Nanobody mutations against a Xanthomonadales zinc-dependent peptidase

Target, the peptidase or possibly one domain of it: MFSLLRRLGDALRPRPEPISDERWQAVVTACALLQPLDAPQSQRLREFCARFLADKQFVALAGAELSAQRCLLIAAQACLPVLELDYDYLRGWYQVLVYPDEFHMRNEHHDEETGVVTDVEDSRIGEAWDYGPLVLSWADIEHDLADPHSGYNVIIHEIAHKLDMRCGAANGIPPLPPGLPRSEWKRTFQQAYEAHQAAVDAGEEALLDADAAESPDEFFAHAAEAWFSNPALVAAAMPAVAELLRRLFRPGRDPASA

Starting nanobody (VHH): QVQLVESGGGLVQPGGSLRLSCAASGFALNVWNMNWVRQPPGKGLEWVSDIRRRGDITTYADSVEGRFTIIRDNDKKMVYLQMTSLKTEDTAVYYCARGSRYLILRLMLGGPVYEGQGTQVTVSS

Predicted complex (target, then binder):
């Protein structure tokens, strides 16, 4: 029933305003992660971005500056993980909150009555929804844009959490397509997560930061952002994880050689 | 058990210098990104600086860039904050914290960001 009502609501929604060629080319130039996309992929991402900009409210907090270009840069990276899945995976939350740096996030997000996230989109009628807005530091976004293959991307990291939470629990298991068994995902990711915990405890260098050992959902988010940022490094360090991430995010790619 | 012990704070005049220390024990410092955060009187936490686990990349809040330097010595299990050209606005309790920018971000939203008692820096005539 809710799926049908959602589809009817989508059909009645005004079409998003198209993104001009000039604005799109500027975003592709500014974001290295978009440059390997082929023409069909780029056009689909552009259409997803137009939907994202229409569906999400961007709120600049604590003196952050949000131009139309910056909003599109955020949208493009936020839509990348769902490009080969379904835009509907980004539904259920309505705001993108942008701070200038991490310091301002503490001062604006705490539970004072400022009219921020909790005041604007707090309740769900008939359907439980356990994750709030997308909260971002522009300083982190800017750093990632300047070093796009570092293994870091804050927008993709947070989108991975949104995907993880769509199944009702933050346990490192995103919505999986029919060809990807849940038991295979769980076993493979659990083994890699435990191996990472052991490496951290032993003081051994690893691809992912030590905080990826804090919980299975952080491990997934770190692995996903590293995979989009530099998939070859993930394949070298964690080949079984890299293969599952490929099957989830880019299933049309051929496996490596036979 | 994880321990972070901050020291080196004190009373200093504007324009002065201090060097804060953070002694780490109970975990492998060399695989953790490390941060300094501070709490000014009557205000919430502020992120000050981080240093990546390999020590090759450091970042700073705009308010301290050019005046503060974060340093790590993994062999001695120490993190430092060298502060110069101190201003009255730098008055705060200073804490070191471990984690990537994502972990610090999430903890600053409502979790325990720091594990030590901090060290007081007071900049005053």
């Amino acid at each position: 029933m809710f799926s049908l009502l959602r589809r009817l609501g989508d059909a009645l929604r005004p079409r998003p305003e198209p993104i001009s060629d000039e604005r799109w080319q500027a975003v592709v130039t500014a974001c290295a992660l978009l440059q390997p996309l082929d023409a069909p992929q780029s056009q689909r991402l552009r259409e997803f971005c137009a939907r994202f900009l229409a569906d999400k409210q961007f709120v600049a907090l604590a003196g952050a500056e949000l131009s139309a270009q910056r909003c599109l840069l955020i949208a493009a990276q936020a839509c990348l993980p769902v490009l080969e899945l379904d835009y509907d995976y980004l539904r259920g939350w309505y705001q993108v909150l942008v701070y200038p740096d991490e310091f301002h996030m503490r001062n604006e997000h705490h539970d004072e009555e400022t009219g921020v996230v909790t005041d604007v989109e707090d309740s769900r009628i008939g359907e439980a929804w356990d994750y709030g807005p997308l909260v971002l530091s522009w300083a982190d976004i800017e750093h990632d844009l300047a070093d796009p293959h570092s293994g870091y991307n804050v927008i993709i990291h947070e989108i991975a959490h949104k995907l993880d939470m769509r199944c009702g629990a933050a346990n490192g298991i995103p919505p999986l397509p029919p060809g990807l068994p849940r038991s295979e995902w769980k076993r493979t990711f659990q083994q890699a997560y435990e191996a990472h915990q052991a490496a951290v405890d032993a003081g051994e260098e690893a691809l992912l930061d030590a905080d990826a050992a804090e919980s299975p959902d952080e491990f997934f988010a770190h692995a996903a952002e590293a995979w989009f940022s530099n998939p070859a490094l993930v394949a070298a360090a964690m080949p079984a994880v890299a293969e599952l991430l490929r099957r989830l995010f880019r299933p049309g790619r051929d496996p490596a050689s036979a | 058990q994880v321990q972070l012990v901050e020291s080196g704070g004190g009373l200093v005049q504007p324009g002065g210098s201090l060097r804060l220390s953070c002694a780490a024990s109970g975990f492998a410092l060399n695989v953790w990104n490390m941060n300094w955060v501070r709490q000014p009187p009557g205000k919430g936490l502020e992120w000050v600086s981080d240093i990546r686990r390999r020590g090759d990349i450091t970042t700073y809040a705009d308010s301290v860039e050019g005046r503060f330097t974060i340093i790590r010595d993994n062999d001695k299990k120490m993190v430092y904050l060298q502060m110069t050209s101190l201003k009255t606005e730098d008055t705060a309790v200073y804490y070191c914290a471990r984690g990537s920018r994502y972990l610090i971000l999430r903890l600053m939203l409502g979790g325990p960001v720091y594990e030590g008692q901090g060290t007081q820096v007071t900049v005053s005539s």

The site was largely helical and acidic. On the target, it included His157, Glu158 and His161, a stretch from Val200 to Glu225 rich in carboxylates, Asp140 and Asp144, and a more hydrophobic patch around Phe103 and Met105. Numbering runs sequentially along each chain, without an antibody scheme. All structures and binding outcomes here were computed, and none was measured.

The starting nanobody served as the current lead for the first mutant, W32Y+Y102H. Binder Trp32 had rested against target Ala210 and Asp211, and binder Tyr102 against target Val154 and His157. The mutant was predicted to bind more weakly. The new Tyr32 reached target Val200 and Ala210, while His102 kept only target Val154. Both rings had become smaller, so poorer surface coverage was a plausible cause, though neither mutation was tested alone.

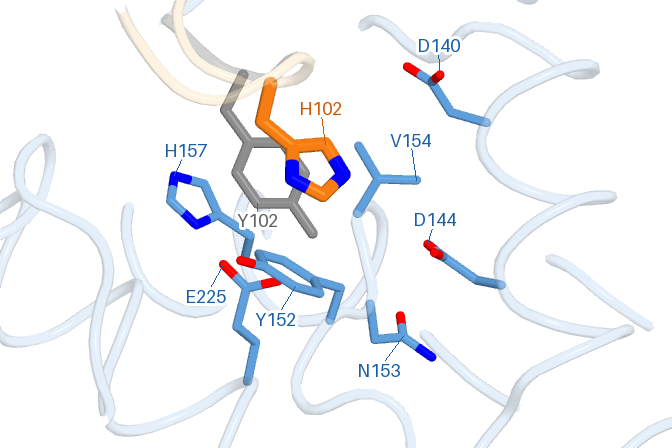
Y102H near target Val154 and His157, with the old side chain in gray, the new one in orange and target residues in blue. Each close-up shows one of several predicted models, with close polar atoms joined by dashes; a bond that most other predictions lack is treated as absent in the text.

G99L+Y102P changed the same tyrosine along with binder Gly99, which had only grazed target Asp211. Predicted binding was far weaker, and the nanobody could not be placed reliably. Proline removes the aromatic ring and restricts the backbone, and leucine cannot adopt every conformation open to glycine, so the long binding loop may have lost its shape.

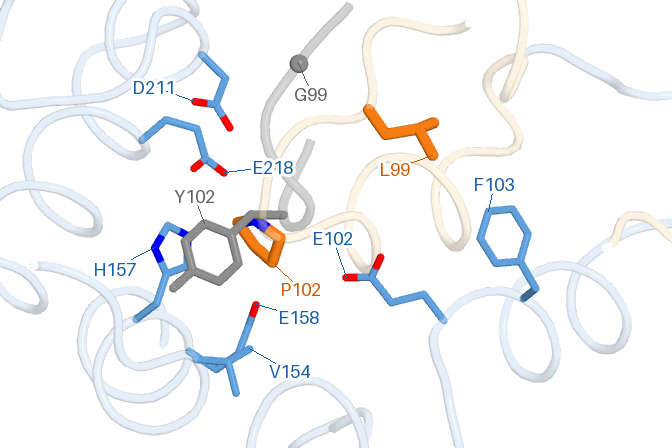
Y102P and G99L, with target residues including Val154, His157 and Asp211.

In N33K+L109A, binder Asn33 had been hydrogen bonded to target Asp209, while binder Leu109 had lightly brushed target Met105, Arg106 and His109. This pair was predicted to bind more weakly than the current lead. Lys33 found no lasting partner, and Ala109 lay against target Trp129 in a shifted pose. Some packing appeared elsewhere, but binder Arg53 lost its salt bridge to target Asp209 and its hydrogen bonds to the target backbone. Despite the acidic surroundings, lysine may have been too long to replace a short, well-placed amide.

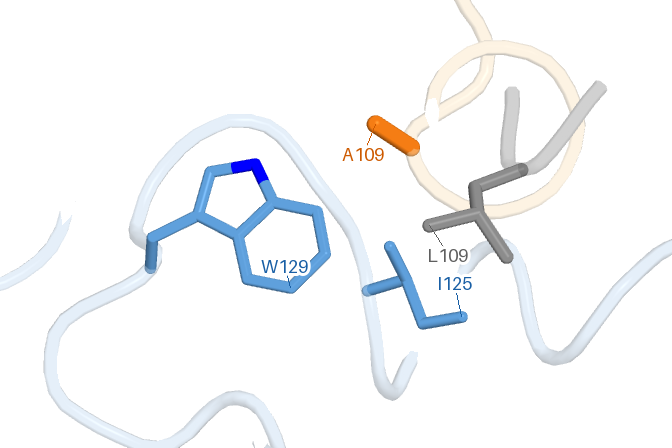
L109A beside target Ile125 and Trp129, with the old binder laid onto the new pose.

A28H+N33K again replaced the asparagine that bonded to target Asp209, together with binder Ala28, at the fringe of target Val200 and Gly203. Modelled binding weakened. His28 hydrogen bonded to the backbone of target Asp201 and leaned on Ala202 and Gly203, but Lys33 again had no steady contact. The pose moved, and binder Arg106 lost its salt bridge to target Glu158. The shared lysine was the natural suspect in both mutants, although it was never isolated.

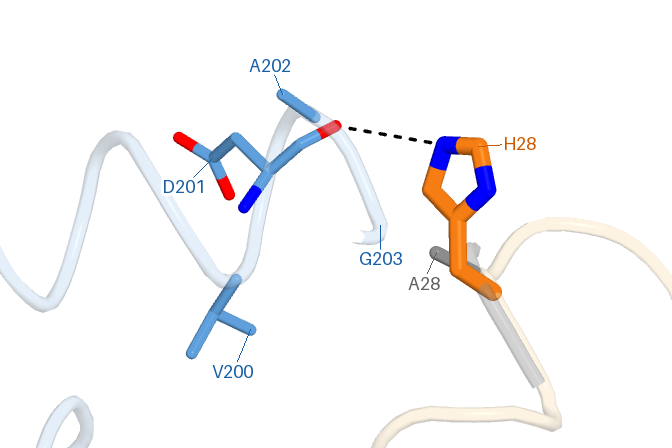
A28H beside target Val200, Asp201, Ala202 and Gly203.

W32Y+M108I altered the tryptophan lying on target Ala210 and Asp211, and binder Met108, which had packed against target Arg106 and made a backbone hydrogen bond to it. The mutant was predicted to bind far more weakly. No dependable pose emerged, so contacts could not explain the result, though losing the broad indole ring may have contributed.

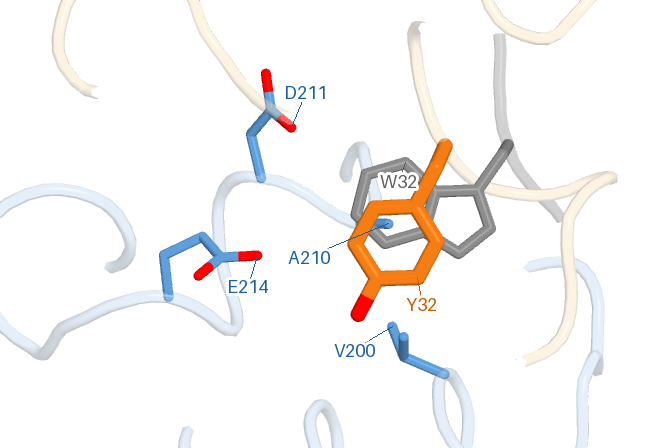
W32Y with target Val200, Ala210, Asp211 and Glu214.

R101N+M108E replaced binder Arg101, which had formed a salt bridge with target Asp140, and the methionine next to target Arg106. The prediction was for weaker binding. In a shifted pose, Asn101 touched target Glu102 and hydrogen bonded to target Arg106, while Glu108 made no stable contact. Removing a positive charge and adding a negative one probably suited this acidic site poorly.

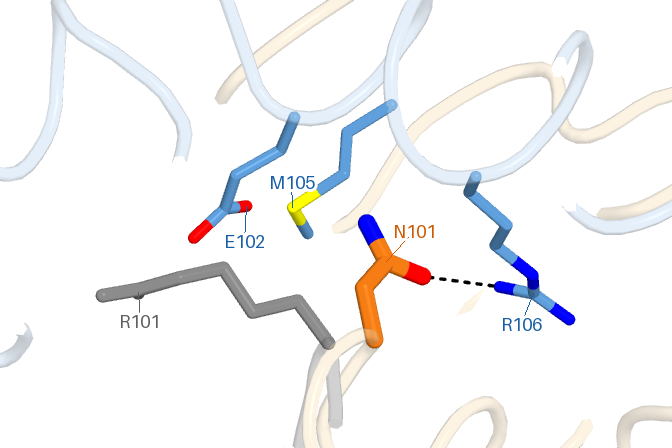
R101N near target Glu102, Met105 and Arg106, with the old binder superimposed on the new pose.

N33W+R101E changed the binder's partners for target Asp209 and Asp140, respectively. Computed binding fell far below that of the current lead, with no trustworthy pose to inspect. Glutamate at binder position 101 would likely be repelled by the target's carboxylates, and tryptophan may have been too bulky for position 33.

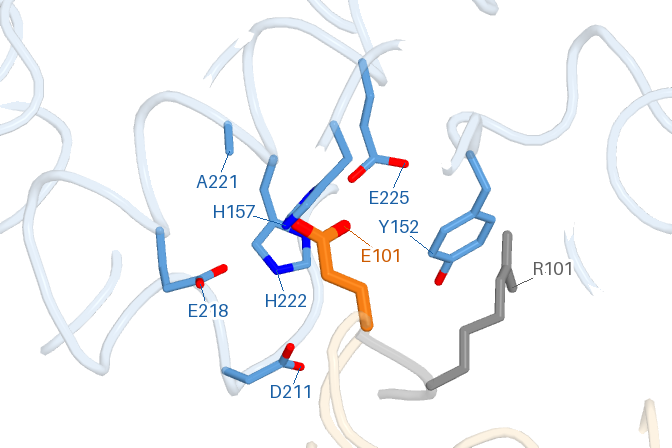
R101E with the mutant laid onto the earlier design's pose, among target residues including Asp211, Glu218 and Glu225.

G99R+L109N involved binder residues with only glancing contacts, Gly99 at target Asp211 and Leu109 around target Met105. It was predicted to bind more weakly. Arg99 formed a salt bridge with target Glu102, and Asn109 held on to nothing. As the pose shifted, binder Arg106 traded target Glu158 for Glu214, and target Asp211 lost its backbone hydrogen bond from binder Ser100 and its packing with binder Leu103. The added charge apparently did not repay the rearrangement.

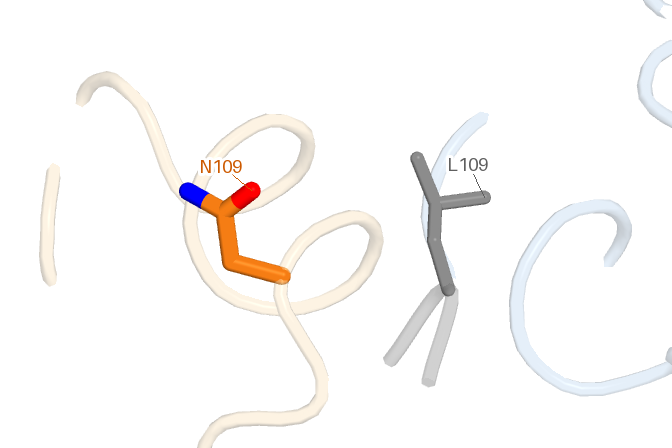
L109N with the old binder laid onto the new pose and no target residue close enough to draw.

W32V+R106S replaced the tryptophan over target Ala210 and Asp211 along with binder Arg106, which had made salt bridges to target Glu158 and Glu218 and a hydrogen bond to His161. Much weaker binding was predicted, and the complex had no reliable arrangement. Valine offers little of an indole's surface and serine has neither the reach nor the charge of arginine, so either could have been responsible.

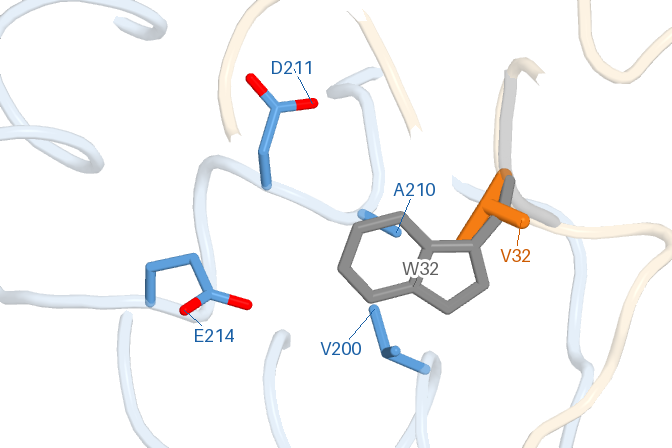
W32V near target Val200, Ala210, Asp211 and Glu214, with the mutant placed on the earlier design's pose.

W32Y+L109Y paired a change to that same tryptophan with one at binder Leu109, on the edge of target Met105, Arg106 and His109. This mutant was predicted to bind far more weakly, and its placement was too uncertain to read contacts from. Every mutant lacking Trp32 had fared poorly, which suggested that the tryptophan mattered, although each carried a second mutation.

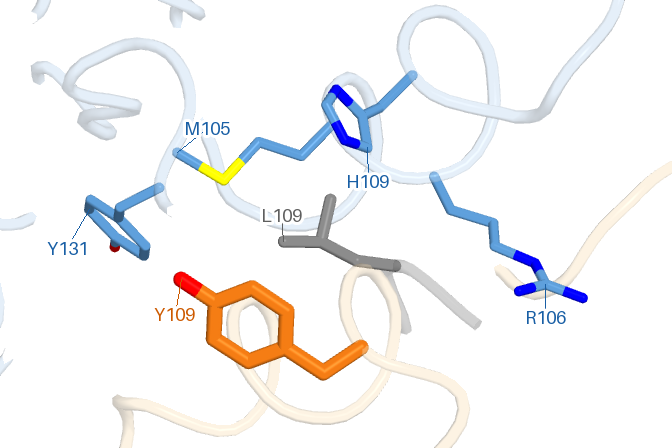
L109Y near target Met105, Arg106, His109 and Tyr131, with the mutant overlaid on the earlier design's pose.

In L105R+M108I, binder Leu105 had sat against target Met105, and binder Met108 against target Arg106. The mutant was predicted to bind more tightly and became the current lead, carrying both mutations forward. In a shifted pose, Arg105 formed salt bridges with target Glu158 and Glu218 and hydrogen bonded to His161, while Ile108 met target Trp129. Binder Arg106 switched from target Glu158 to Glu214, and binder Arg101 and Leu103 lost their links to target Asp140 and Asp211, respectively. Another long cation among these carboxylates was the likely benefit, but the isoleucine may have shared in it.

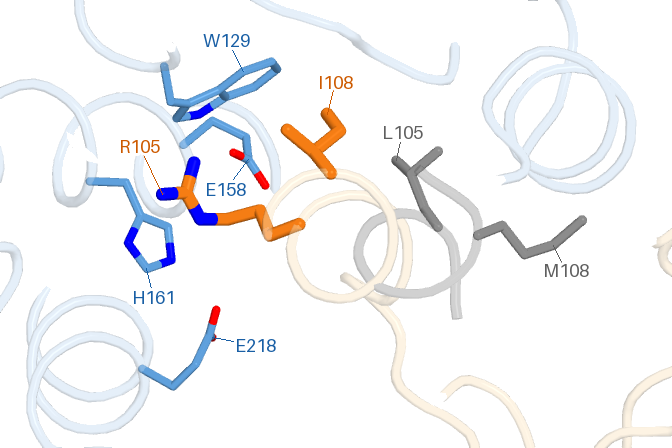
L105R and M108I with target Trp129, Glu158, His161 and Glu218, the old binder laid onto the new pose.

L29F+R105L changed binder Leu29, which had no regular target contact, and the arginine now engaging target Glu158, His161 and Glu218. Against the current lead, predicted binding was far weaker. The pose moved, Phe29 stayed clear of the target, and Leu105 merely skimmed target Ile125. This supported a role for the arginine's salt bridges, although Phe29 could have disturbed its own loop.

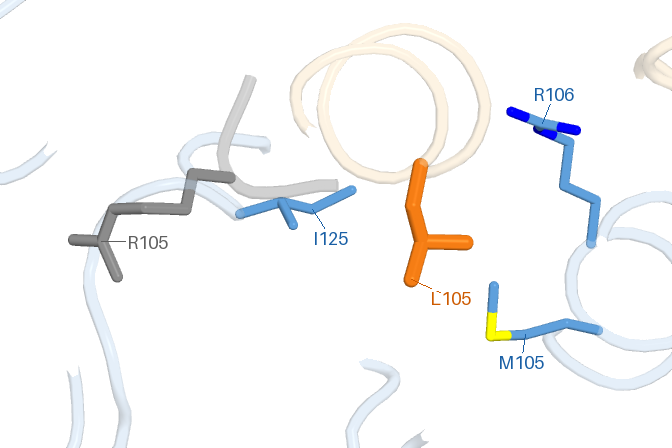
R105L near target Met105, Arg106 and Ile125, with the old binder set onto the new pose.

R53K+S100N replaced binder Arg53, which had salt bridges to target Glu205 and Asp209, and binder Ser100, which hydrogen bonded to target Asp211. Tighter binding was predicted, and both mutations joined the current lead. Lys53 hardly reached target Glu205, but Asn100 hydrogen bonded to target Asp209 and His222 and held Asp211 through packing and a backbone hydrogen bond. With the pose adjusted, binder Arg101 regained target Asp140 and binder Ile104 met target Glu102. The amide's wider network probably outweighed the lost salt bridges, though the two mutations were not separated.

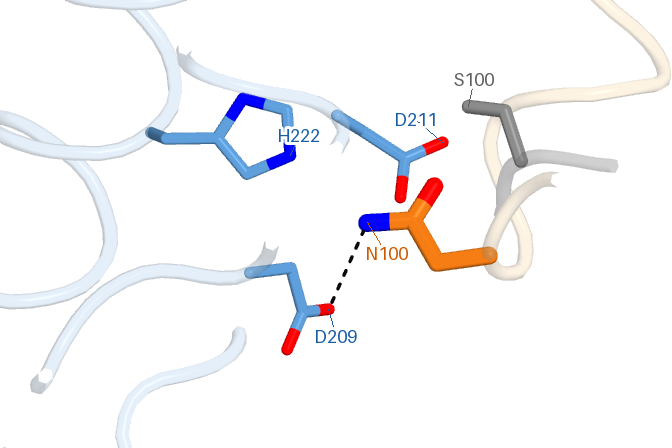
S100N with target Asp209, Asp211 and His222.

R98Y+N100Y changed binder Arg98, which had no persistent target contact, and the asparagine linking target Asp209, Asp211 and His222. It was predicted to bind more weakly than the current lead. Tyr98 remained unengaged. Tyr100 lay against target Tyr152 and kept the backbone bond to Asp211, but the bonds to target Asp209 and His222 disappeared. The pose shifted, and binder Trp32 left target Glu214. A large ring seemed a poorer fit for this polar spot than a compact amide.

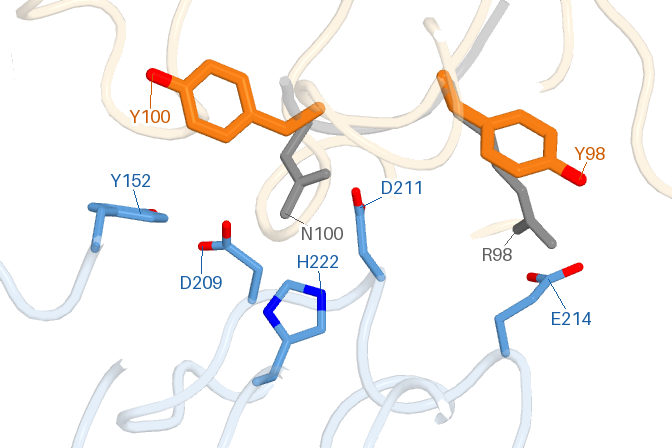
N100Y and R98Y, with target residues including Tyr152, Asp209, Asp211 and His222.

The best design overall carried R53K+S100N+L105R+M108I: QVQLVESGGGLVQPGGSLRLSCAASGFALNVWNMNWVRQPPGKGLEWVSDIRKRGDITTYADSVEGRFTIIRDNDKKMVYLQMTSLKTEDTAVYYCARGNRYLIRRLILGGPVYEGQGTQVTVSS

It was predicted to bind far more tightly than the start, with moderate confidence in the modelled interface. In that complex, binder Arg105 paired with target Glu158, binder Arg106 with target Asp211, and binder Ile108 touched target Met105. Some of these partners differed from earlier poses, so the exact pairings were tentative.

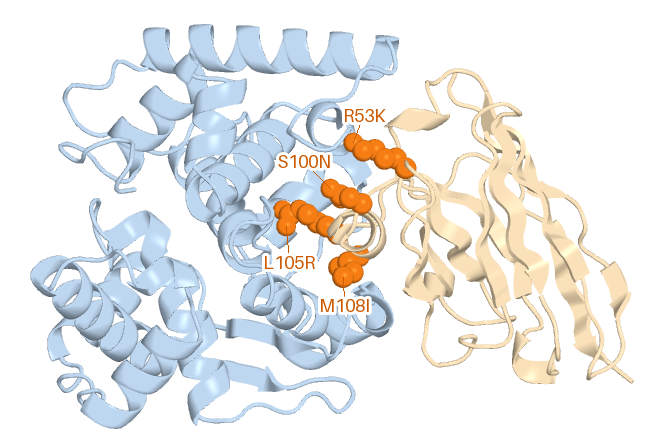
The whole final complex, with the target in pale blue, the binder in pale orange and side chains that differ from the start as orange spheres.

For this target, the predictions favored a positively charged binding loop, with binder Arg101 facing target Asp140 and Asp144, and binder Arg105 and Arg106 reaching the carboxylates around target Glu158 and Asp211. They favored a compact hydrogen-bonding residue, Asn100, beside target Asp209 and His222. Large aromatics supplied packing, with binder Trp32 over target Val200 and Ala210, and binder Tyr102 over target Val154 and His157. Binder Val31, Ile104 and Ile108 added hydrophobic contact. Since mutations always came in pairs, each preference remained an inference. On that basis, the things to avoid were shrinking either aromatic, putting acidic residues or proline into the long loop, and placing long or bulky side chains at binder positions 33, 99 or 100, where even positive charge at 33 or 99 brought no predicted gain.